The target is a histidine phosphatase family protein from a Bacteroidales bacterium, possibly a single domain of it. The binder, a nanobody, meets it at a strand near the C-terminus, along with nearby loops and part of a helix.

Target sequence: MAYKELFVLRHAKSSWDEPDKDDIDRALTTRGINDAYSMANRLIKHLKEVDLIVTSHANRAMHTSTIFAGVIGYPFEKIKITSRIYEVSEIQLSTLVKELPEDLTRILIVGHNPTFTYYVNRYLLKSIDNIPTAGIVGMSFNTASWKDISRENLQSSFFEFPKKEQ

Starting nanobody: DVQLVESGGGLVQPGGSLRLSCAASGDFGPISKMGWYRQAPGKQRELVATITDSLSTNYADSVKGRFTISRDNAKNTVYLQMNSLRPEDTAVYYCNAEQRPTPNYVIEYWGQGTLVTVSS

This is the structural model for those sequences.
């Protein structure tokens, strides 16, 4: 059965505590690192055979990607870093996803809100308000081509995120 | 790893009845909610009815009093009894199942759909 599976991961919690850093260079917090490890371990069954990780080149996204790759056993040198996920619209993101290699079936993208939330809501019939930091939406489409993913061929989805204290 | 298979669609005259069935199969945990959605040509998929594992039901206003959702938890099967059918009920009807293993983790599944045509 032909299918495409897209995992949409928002980077883990990052800090504004370093005023001399540009936005793109902001680091993950200790809480963010812990959440990324926790989420990666919970998601091993979904992610252990992912064909490609594509990440925003922002430090917080790359760090989140490295944590996930390490936990799921994905080779670090195969992580694809791109500027096409940082500060882009959901339409621009849709273009990137539809250009993904057709021989690859299971792809993880790592990036930012609000774009990631808007993007998944193009496909989810029960929309979500927000993808929390280190939160993930997985979507499985009954199609052989990234160009053809649509609400109409969405077969299943999941949404998982870290527990929030307080 | 859940598959949903719908059956029971077809052609019926206005005022007639149909009963839809959807069986969930596969190796899976408990299904917390099942339901029916429909999509007419050129329109968005819309909610018809849902039923929880505790048998609490919810209906779209457009079908209240005409449609009845029911569920057999032992068979993981949901049914939609559709009475007093109207031409505007013509659509592809999709089964939906939801699992919620924790409050922070939701999984949804969709069937392939079954066509209901209400026409003279």
């Amino acid at each position: 059965m032909a299918y495409k599976e897209l995992f949409v991961l928002r980077h883990a919690k990052s800090s504004w505590d370093e005023p001399d850093k540009d936005d793109i260079d902001r680091a993950l917090t200790t809480r963010g690192i812990n959440d990324a490890y926790s989420m990666a371990n919970r998601l091993i069954k979904h992610l252990k055979e992912v064909d490609l990780i594509v990440t925003s080149h922002a430090n917080r996204a790359m760090h989140t990607s490295t944590i996930f790759a390490g936990v799921i056993g994905y080779p670090f040198e195969k992580i694809k870093i791109t500027s096409r996920i940082y500060e882009v619209s959901e339409i621009q993101l849709s273009t990137l996803v539809k250009e993904l290699p057709e021989d690859l079936t299971r792809i993880l993208i790592v990036g930012h809100n609000p774009t990631f939330t808007y993007y998944v809501n193009r496909y989810l019939l029960k929309s979500i308000d927000n993808i929390p930091t280190a939160g993930i939406v997985g979507m499985s489409f009954n199609t052989a081509s990234w160009k053809d993913i649509s609400r109409e061929n969405l077969q299943s989805s999941f949404f998982e995120f870290p527990k929030k204290e307080q | 790893d859940v598959q949903l298979v719908e059956s029971g669609g077809g052609l019926v005259q206005p005022g007639g009845s149909l009963r839809l069935s959807c069986a969930a199969s596969g190796d899976f945990g408990p299904i917390s909610k099942m339901g029916w959605y429909r999509q007419a040509p050129g329109k968005q998929r819309e909610l018809v009815a849902t039923i929880t594992d505790s048998l609490s039901t919810n209906y779209a206003d457009s079908v209240k009093g005409r449609f009845t959702i029911s569920r057999d938890n032992a068979k993981n099967t949901v049914y939609l009894q559709m009475n007093s059918l109207r031409p505007e009920d013509t659509a592809v009807y999709y089964c939906n199942a939801e699992q919620r293993p924790t409050p922070n983790y939701v999984i949804e599944y969709w069937g392939q759909g079954t066509l209901v045509t209400v026409s003279s």

Residues are numbered sequentially along each chain, without an antibody numbering scheme. At the start, the binder's CDR3 loop runs alongside the target's strand, Gln155 to Glu160, pairing backbone to backbone. The target's His46 and Lys126 lie nearby.

Every structure and binding outcome here comes from prediction, not measurement. Each mutant is compared with the parent sequence, meaning the best design so far, and mutations are always in the binder.

## Mutant 1

Is predicted binding worse or better with Asn96 to Glu, Ile107 to Tyr and Tyr109 to Leu, all in CDR3?

Result: Neither; it is about unchanged, and the parent sequence stays. Glu96 turns a hydrogen bond with the target's Lys126 into a salt bridge, but the binder's Glu108 loses its own. Tyr107 keeps the target's Phe158 and reaches Ser156, which Leu109 now only grazes. Gains and losses may cancel.

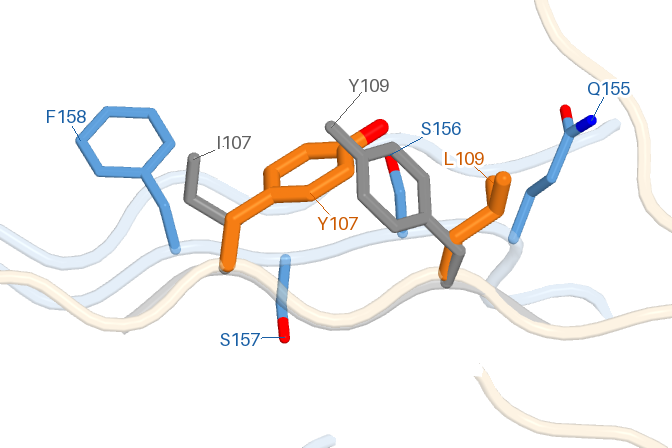
Ile107 to Tyr and Tyr109 to Leu beside target residues Gln155 to Phe158, with old side chains gray, new ones orange and the target blue. These views use one predicted model apiece and draw its polar contacts as dashes; the text counts only contacts that most of the models share.

## Mutant 2

If we make Asn96 to Ser, Tyr105 to Phe and Tyr109 to Leu, do we lose predicted affinity?

Result: Yes, it falls. Ser96 no longer holds the target's Lys126, and the binder's Glu98 loses its salt bridge there. Phe105 packs much as tyrosine did, but lacks the hydroxyl that bonded to the target's His46. Leu109 again makes little contact.

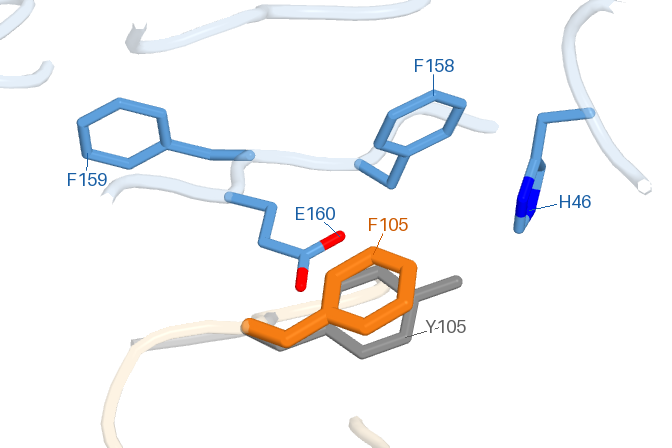
Tyr105 to Phe beside the target's His46, Phe158 and Glu160.

## Mutant 3

Do Asn96 to Tyr, Tyr105 to Thr and Val106 to Leu improve modelled recognition of the target?

Result: No, it worsens. Tyr96 keeps the hydrogen bond to the target's Lys126, and Leu106 keeps the backbone pairing with Phe159. The small Thr105 still touches the target's Glu160 but gives up His46 and Phe158, a plausible source of the decline.

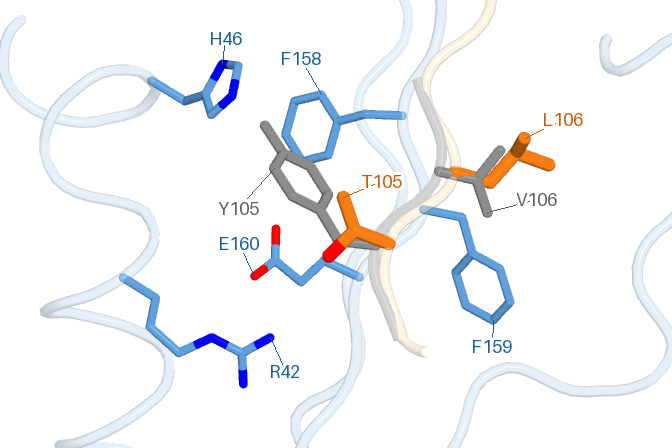
Tyr105 to Thr and Val106 to Leu near the target's His46 and Phe158 to Glu160.

## Mutant 4

Would Pro103 to Trp, Ile107 to Asn and Tyr109 to Leu change how the nanobody is expected to bind?

Result: Yes, it should bind much more weakly. Trp103 gains packing against the target's Phe161, but Asn107 scarcely reaches Phe158 and Leu109 only brushes Ser156. Mutant 1 tolerated Leu109, so suspicion falls on losing the hydrophobic side chain at 107, or the proline that stiffens CDR3.

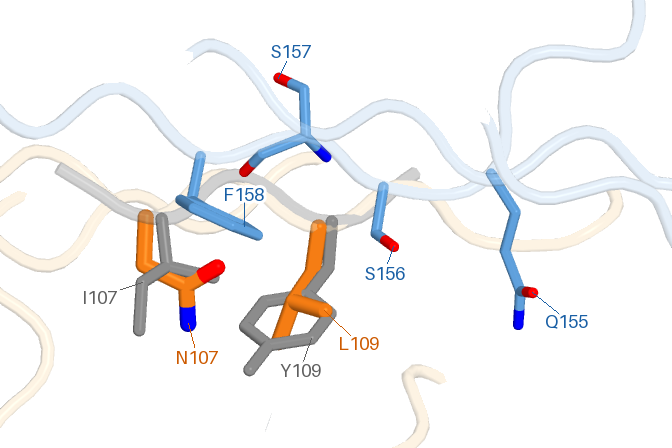
Ile107 to Asn and Tyr109 to Leu along target residues Gln155 to Phe158.

## Mutant 5

Is computed binding worse or better with Pro30 to Asp and Lys33 to Glu in CDR1, plus Gln99 to Ile in CDR3?

Result: Neither, so the parent sequence stays. Lys33 sits close to the target's like-charged Lys126, and Glu33 makes a salt bridge instead. Positions 30 and 99 have no lasting target contact before or after. The contacts don't explain why the better charge match brings no gain.

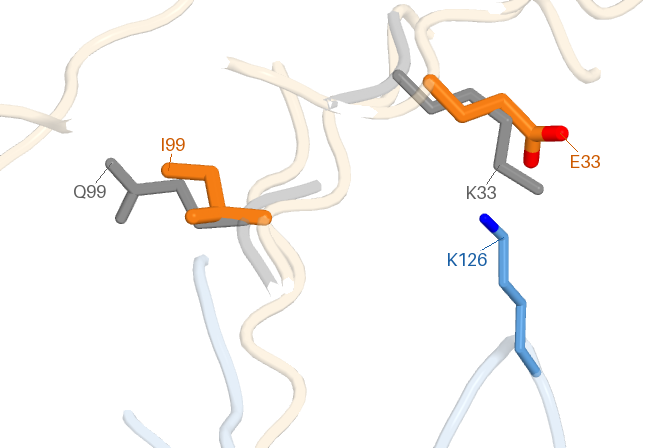
Lys33 to Glu and Gln99 to Ile with the target's Lys126.

## Mutant 6

Do Asn96 to Lys, Asn104 to Ala and Tyr105 to Phe cost us predicted affinity?

Result: Yes, it falls sharply, and no reliable binding arrangement emerges. Judging from the parent sequence, Lys96 would bring positive charge toward the target's Lys126, Ala104 would offer Phe161 less to pack against, and Phe105 could not keep the hydroxyl bond to His46.

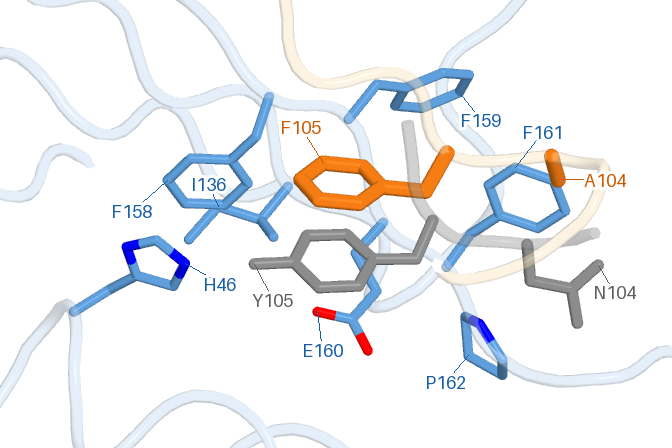
Asn104 to Ala and Tyr105 to Phe, overlaid on the parent's pose, near the target's His46 and Phe158 to Pro162.

## Mutant 7

Do Asn96 to Asp, Pro103 to Leu and Glu108 to Met confer improved recognition in the model?

Result: No, recognition worsens. Met108 keeps the backbone pairing with the target's Ser157 but loses both packing and salt bridge with Lys126. Asp96, despite its charge, also loses that lysine. Leu103, like the proline, hardly meets the target's Phe161. The looser grip on Lys126 is the likeliest cause.

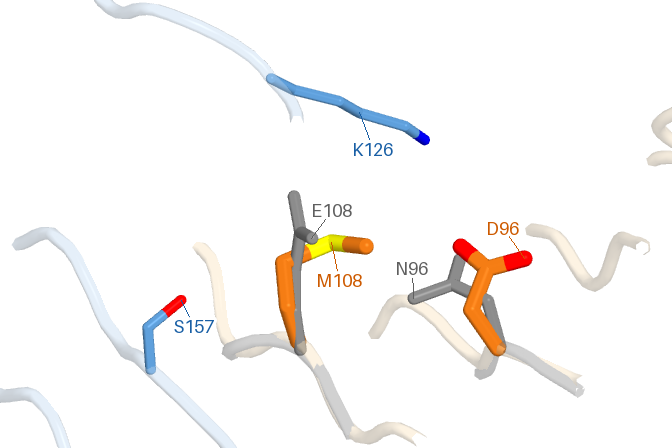
Glu108 to Met and Asn96 to Asp beside the target's Lys126 and Ser157.

## Mutant 8

Would Ser54 to Gly and Leu55 to Gly in CDR2, with Glu108 to Asn in CDR3, alter predicted binding?

Result: Yes, it strengthens, and this mutant becomes the parent sequence. Asn108 replaces the salt bridge to the target's Lys126 with a hydrogen bond, keeping its packing there and its pairing with Ser157. The binder's Val106 now packs against Phe159, and its framework Trp110 against Lys126.

The shorter side chain may let this stretch settle closer. Positions 54 and 55 make no steady target contact before or after, though the glycines could help indirectly.

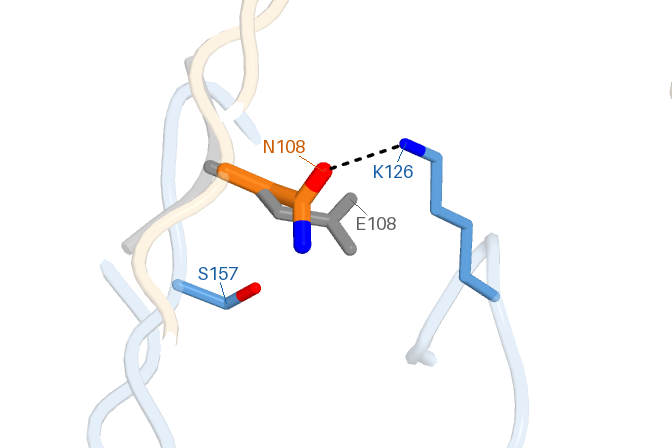
Glu108 to Asn beside the target's Lys126 and Ser157.

## Mutant 9

Is modelled binding worse or better with Glu98 to Arg, Tyr105 to Phe and Asn108 to Asp?

Result: Worse. Arg98 packs against the target's Lys126, but puts a like charge where there was a salt bridge. Asp108 loses the lysine, keeping only its backbone pairing with the target's Ser157, and Phe105 loses His46. The binder's Val106 also stops packing on Phe159.

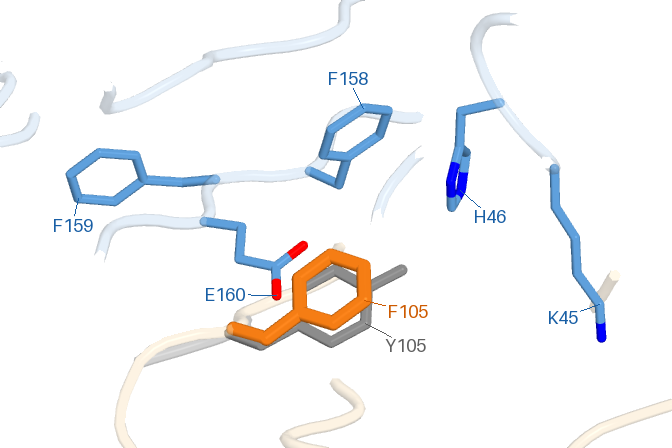
Tyr105 to Phe near the target's His46, Phe158 and Glu160.

## Mutant 10

If we make Ser56 to Ile in CDR2, Tyr105 to Arg and Asn108 to Asp, do we lose computed affinity?

Result: No, it is roughly kept, and the parent sequence stays. Arg105 gives up the target's His46 and Phe158 but forms a salt bridge with Glu160, which may compensate. Asp108 now pairs its charge with the target's Lys126, perhaps because Arg98 is absent. Position 56 remains without steady contact.

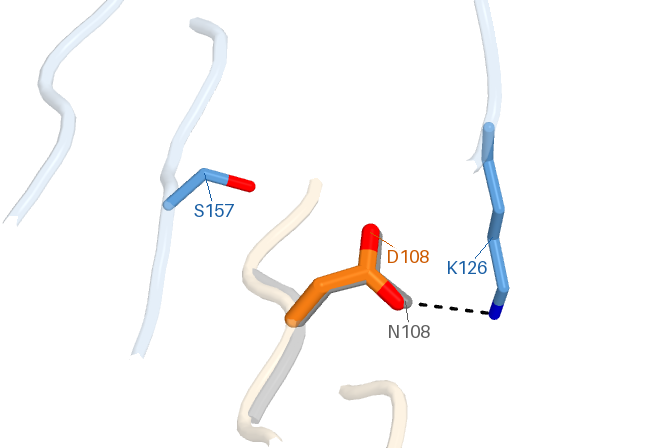
Asn108 to Asp beside the target's Lys126 and Ser157.

## Mutant 11

Do Asn96 to Asp, Glu98 to Trp and Asn104 to Trp improve predicted recognition?

Result: No, it worsens greatly. Trp104 keeps the target's Phe161 and adds packing on Lys163. Around the target's Lys126, however, Trp98 trades a salt bridge for packing, Asp96 drops out of contact and the binder's Asn108 loses its hydrogen bond. Bulk seems a poor substitute for polar partners to this lysine.

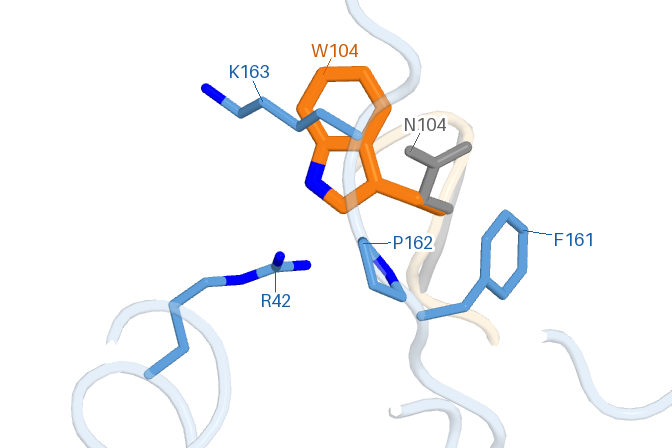
Asn104 to Trp near the target's Phe161, Pro162 and Lys163.

## Mutant 12

Would Asn104 to Asp, Tyr105 to Asn and Val106 to Ala make any difference to expected binding?

Result: Yes, it is far weaker, and the model cannot place the nanobody with confidence. In the parent sequence, these residues cover the target's Phe158 to Phe161. Shrinking 105 and 106 probably strips packing from that aromatic stretch, while Asp104 adds negative charge near the target's Glu160.

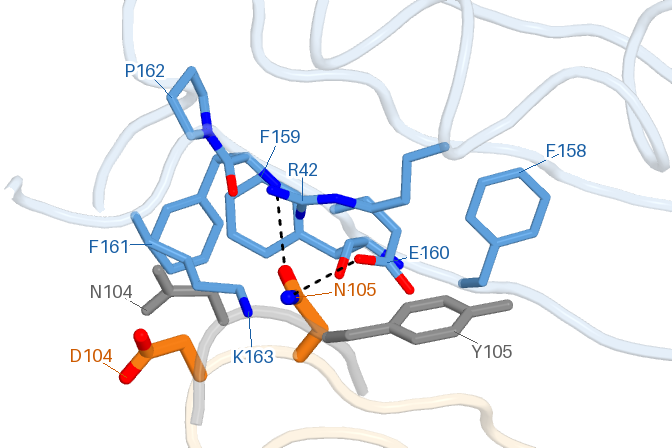
Asn104 to Asp and Tyr105 to Asn along target residues Phe158 to Lys163.

## Mutant 13

Is predicted binding worse or better with Asn96 to Trp, Tyr105 to Val and Asn108 to Tyr?

Result: Much worse, with no trustworthy pose. Both asparagines hydrogen-bond to the target's Lys126 in the parent sequence, and large rings in both places may crowd it. Val105 lacks tyrosine's reach and its hydroxyl for the target's His46.

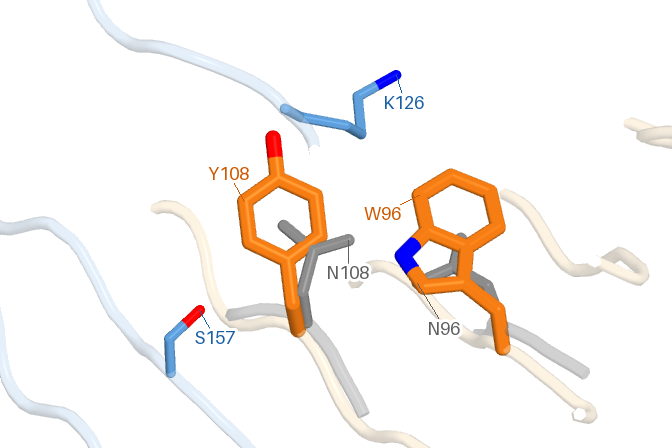
Asn108 to Tyr and Asn96 to Trp near the target's Lys126 and Ser157.

## Mutant 14

If we make Glu98 to Phe, Pro103 to Ala and Tyr105 to Asn, does modelled affinity drop?

Result: Yes, steeply, and the binder's placement becomes uncertain. Phe98 cannot form the salt bridge to the target's Lys126, and Asn105 has no ring to lay on Phe158 and Glu160. Ala103 may also loosen the loop.

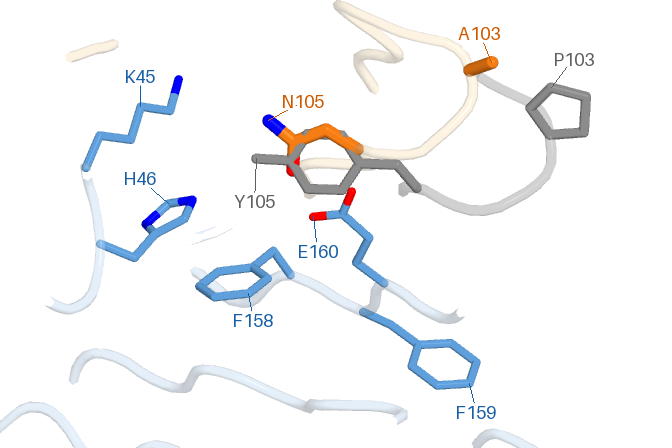
Tyr105 to Asn and Pro103 to Ala, overlaid on the parent's pose, near the target's His46 and Phe158 to Glu160.

## Mutant 15

Do Asn96 to Gln, Glu98 to Asn and Tyr109 to Phe confer better computed recognition?

Result: No, it is far poorer, and no dependable complex emerges. The changes look mild, but Asn98 removes a charge that paired with the target's Lys126, and Gln96 lengthens another of its partners. Phe109 keeps the ring that rested on the target's Ser156. The lost charge is a reasonable, unproven suspect.

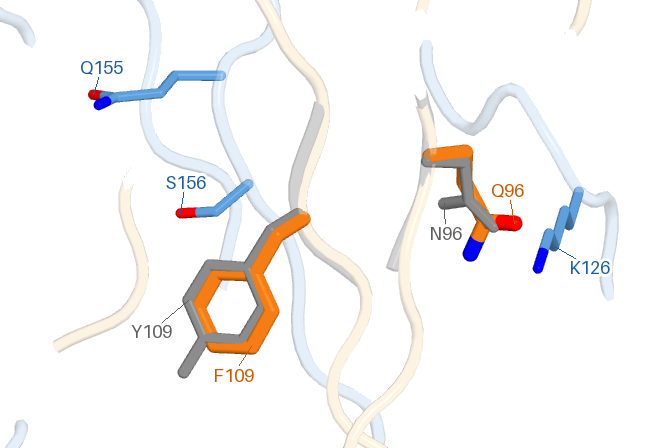
Tyr109 to Phe and Asn96 to Gln, overlaid on the parent's pose, near the target's Lys126, Gln155 and Ser156.

## Mutant 16

Would Phe28 to Pro and Lys33 to Glu in CDR1, with Gln99 to Ile, change predicted binding?

Result: Yes, it is stronger, and the mutations carry forward. Lys33 has no steady contact in this parent sequence, whereas Glu33 forms a salt bridge with the target's Lys126. Positions 28 and 99 make no lasting contact either way. Glu33 and Ile99 brought no gain in mutant 5, so the benefit may depend on Pro28, the absence of Asp30 or the mutations from mutant 8.

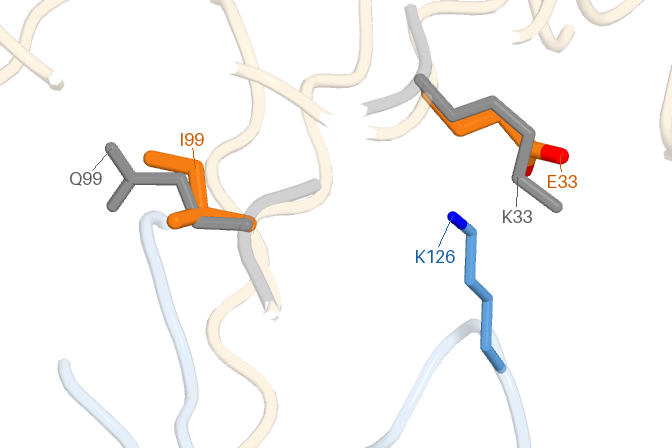
Lys33 to Glu and Gln99 to Ile with the target's Lys126.

## The final design

Mutant 16 is the best overall: DVQLVESGGGLVQPGGSLRLSCAASGDPGPISEMGWYRQAPGKQRELVATITDGGSTNYADSVKGRFTISRDNAKNTVYLQMNSLRPEDTAVYYCNAEIRPTPNYVINYWGQGTLVTVSS

It combines the mutations of mutants 8 and 16, has a confidently modelled interface and is predicted to bind far better than the starting nanobody.

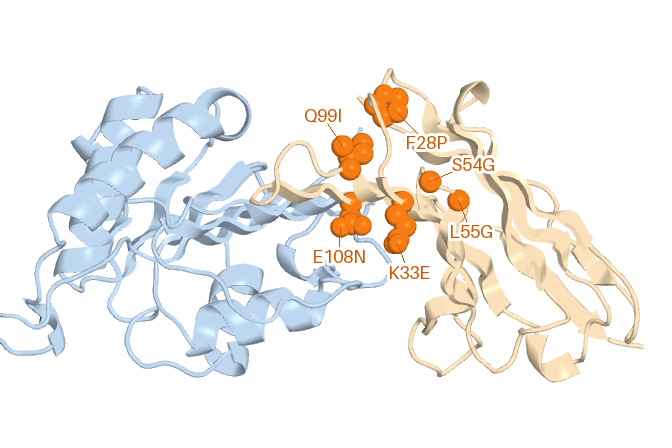
The final complex, with the target pale blue, the binder pale orange and side chains that differ from the start as orange spheres.

## What this target wants

The predictions favor surrounding the target's Lys126 with acidic and polar partners, here the binder's Glu33, Asn96, Glu98 and Asn108. Every mutant that replaces Glu98 fares worse, though none changes it alone. Fit seems to matter alongside charge: Glu reaches the lysine from 96 where Asp does not, and neutral Asn serves well at 108.

They also favor keeping the backbone pairing of binder residues 104, 106, 108 and 110 with the target's strand and adjoining Phe161. Val106 and a hydrophobic side chain at 107 cover the target's Phe159 and Phe158, while Trp110 covers Leu125 and Lys126. Position 105 suits Tyr, which both packs and bonds to the target's His46, with Arg a possible alternative through Glu160.

Since mutations always come in groups, the cautions are inferences: avoid positive charge or bulky rings in place of Lys126's polar partners, and small side chains at 105 and 107.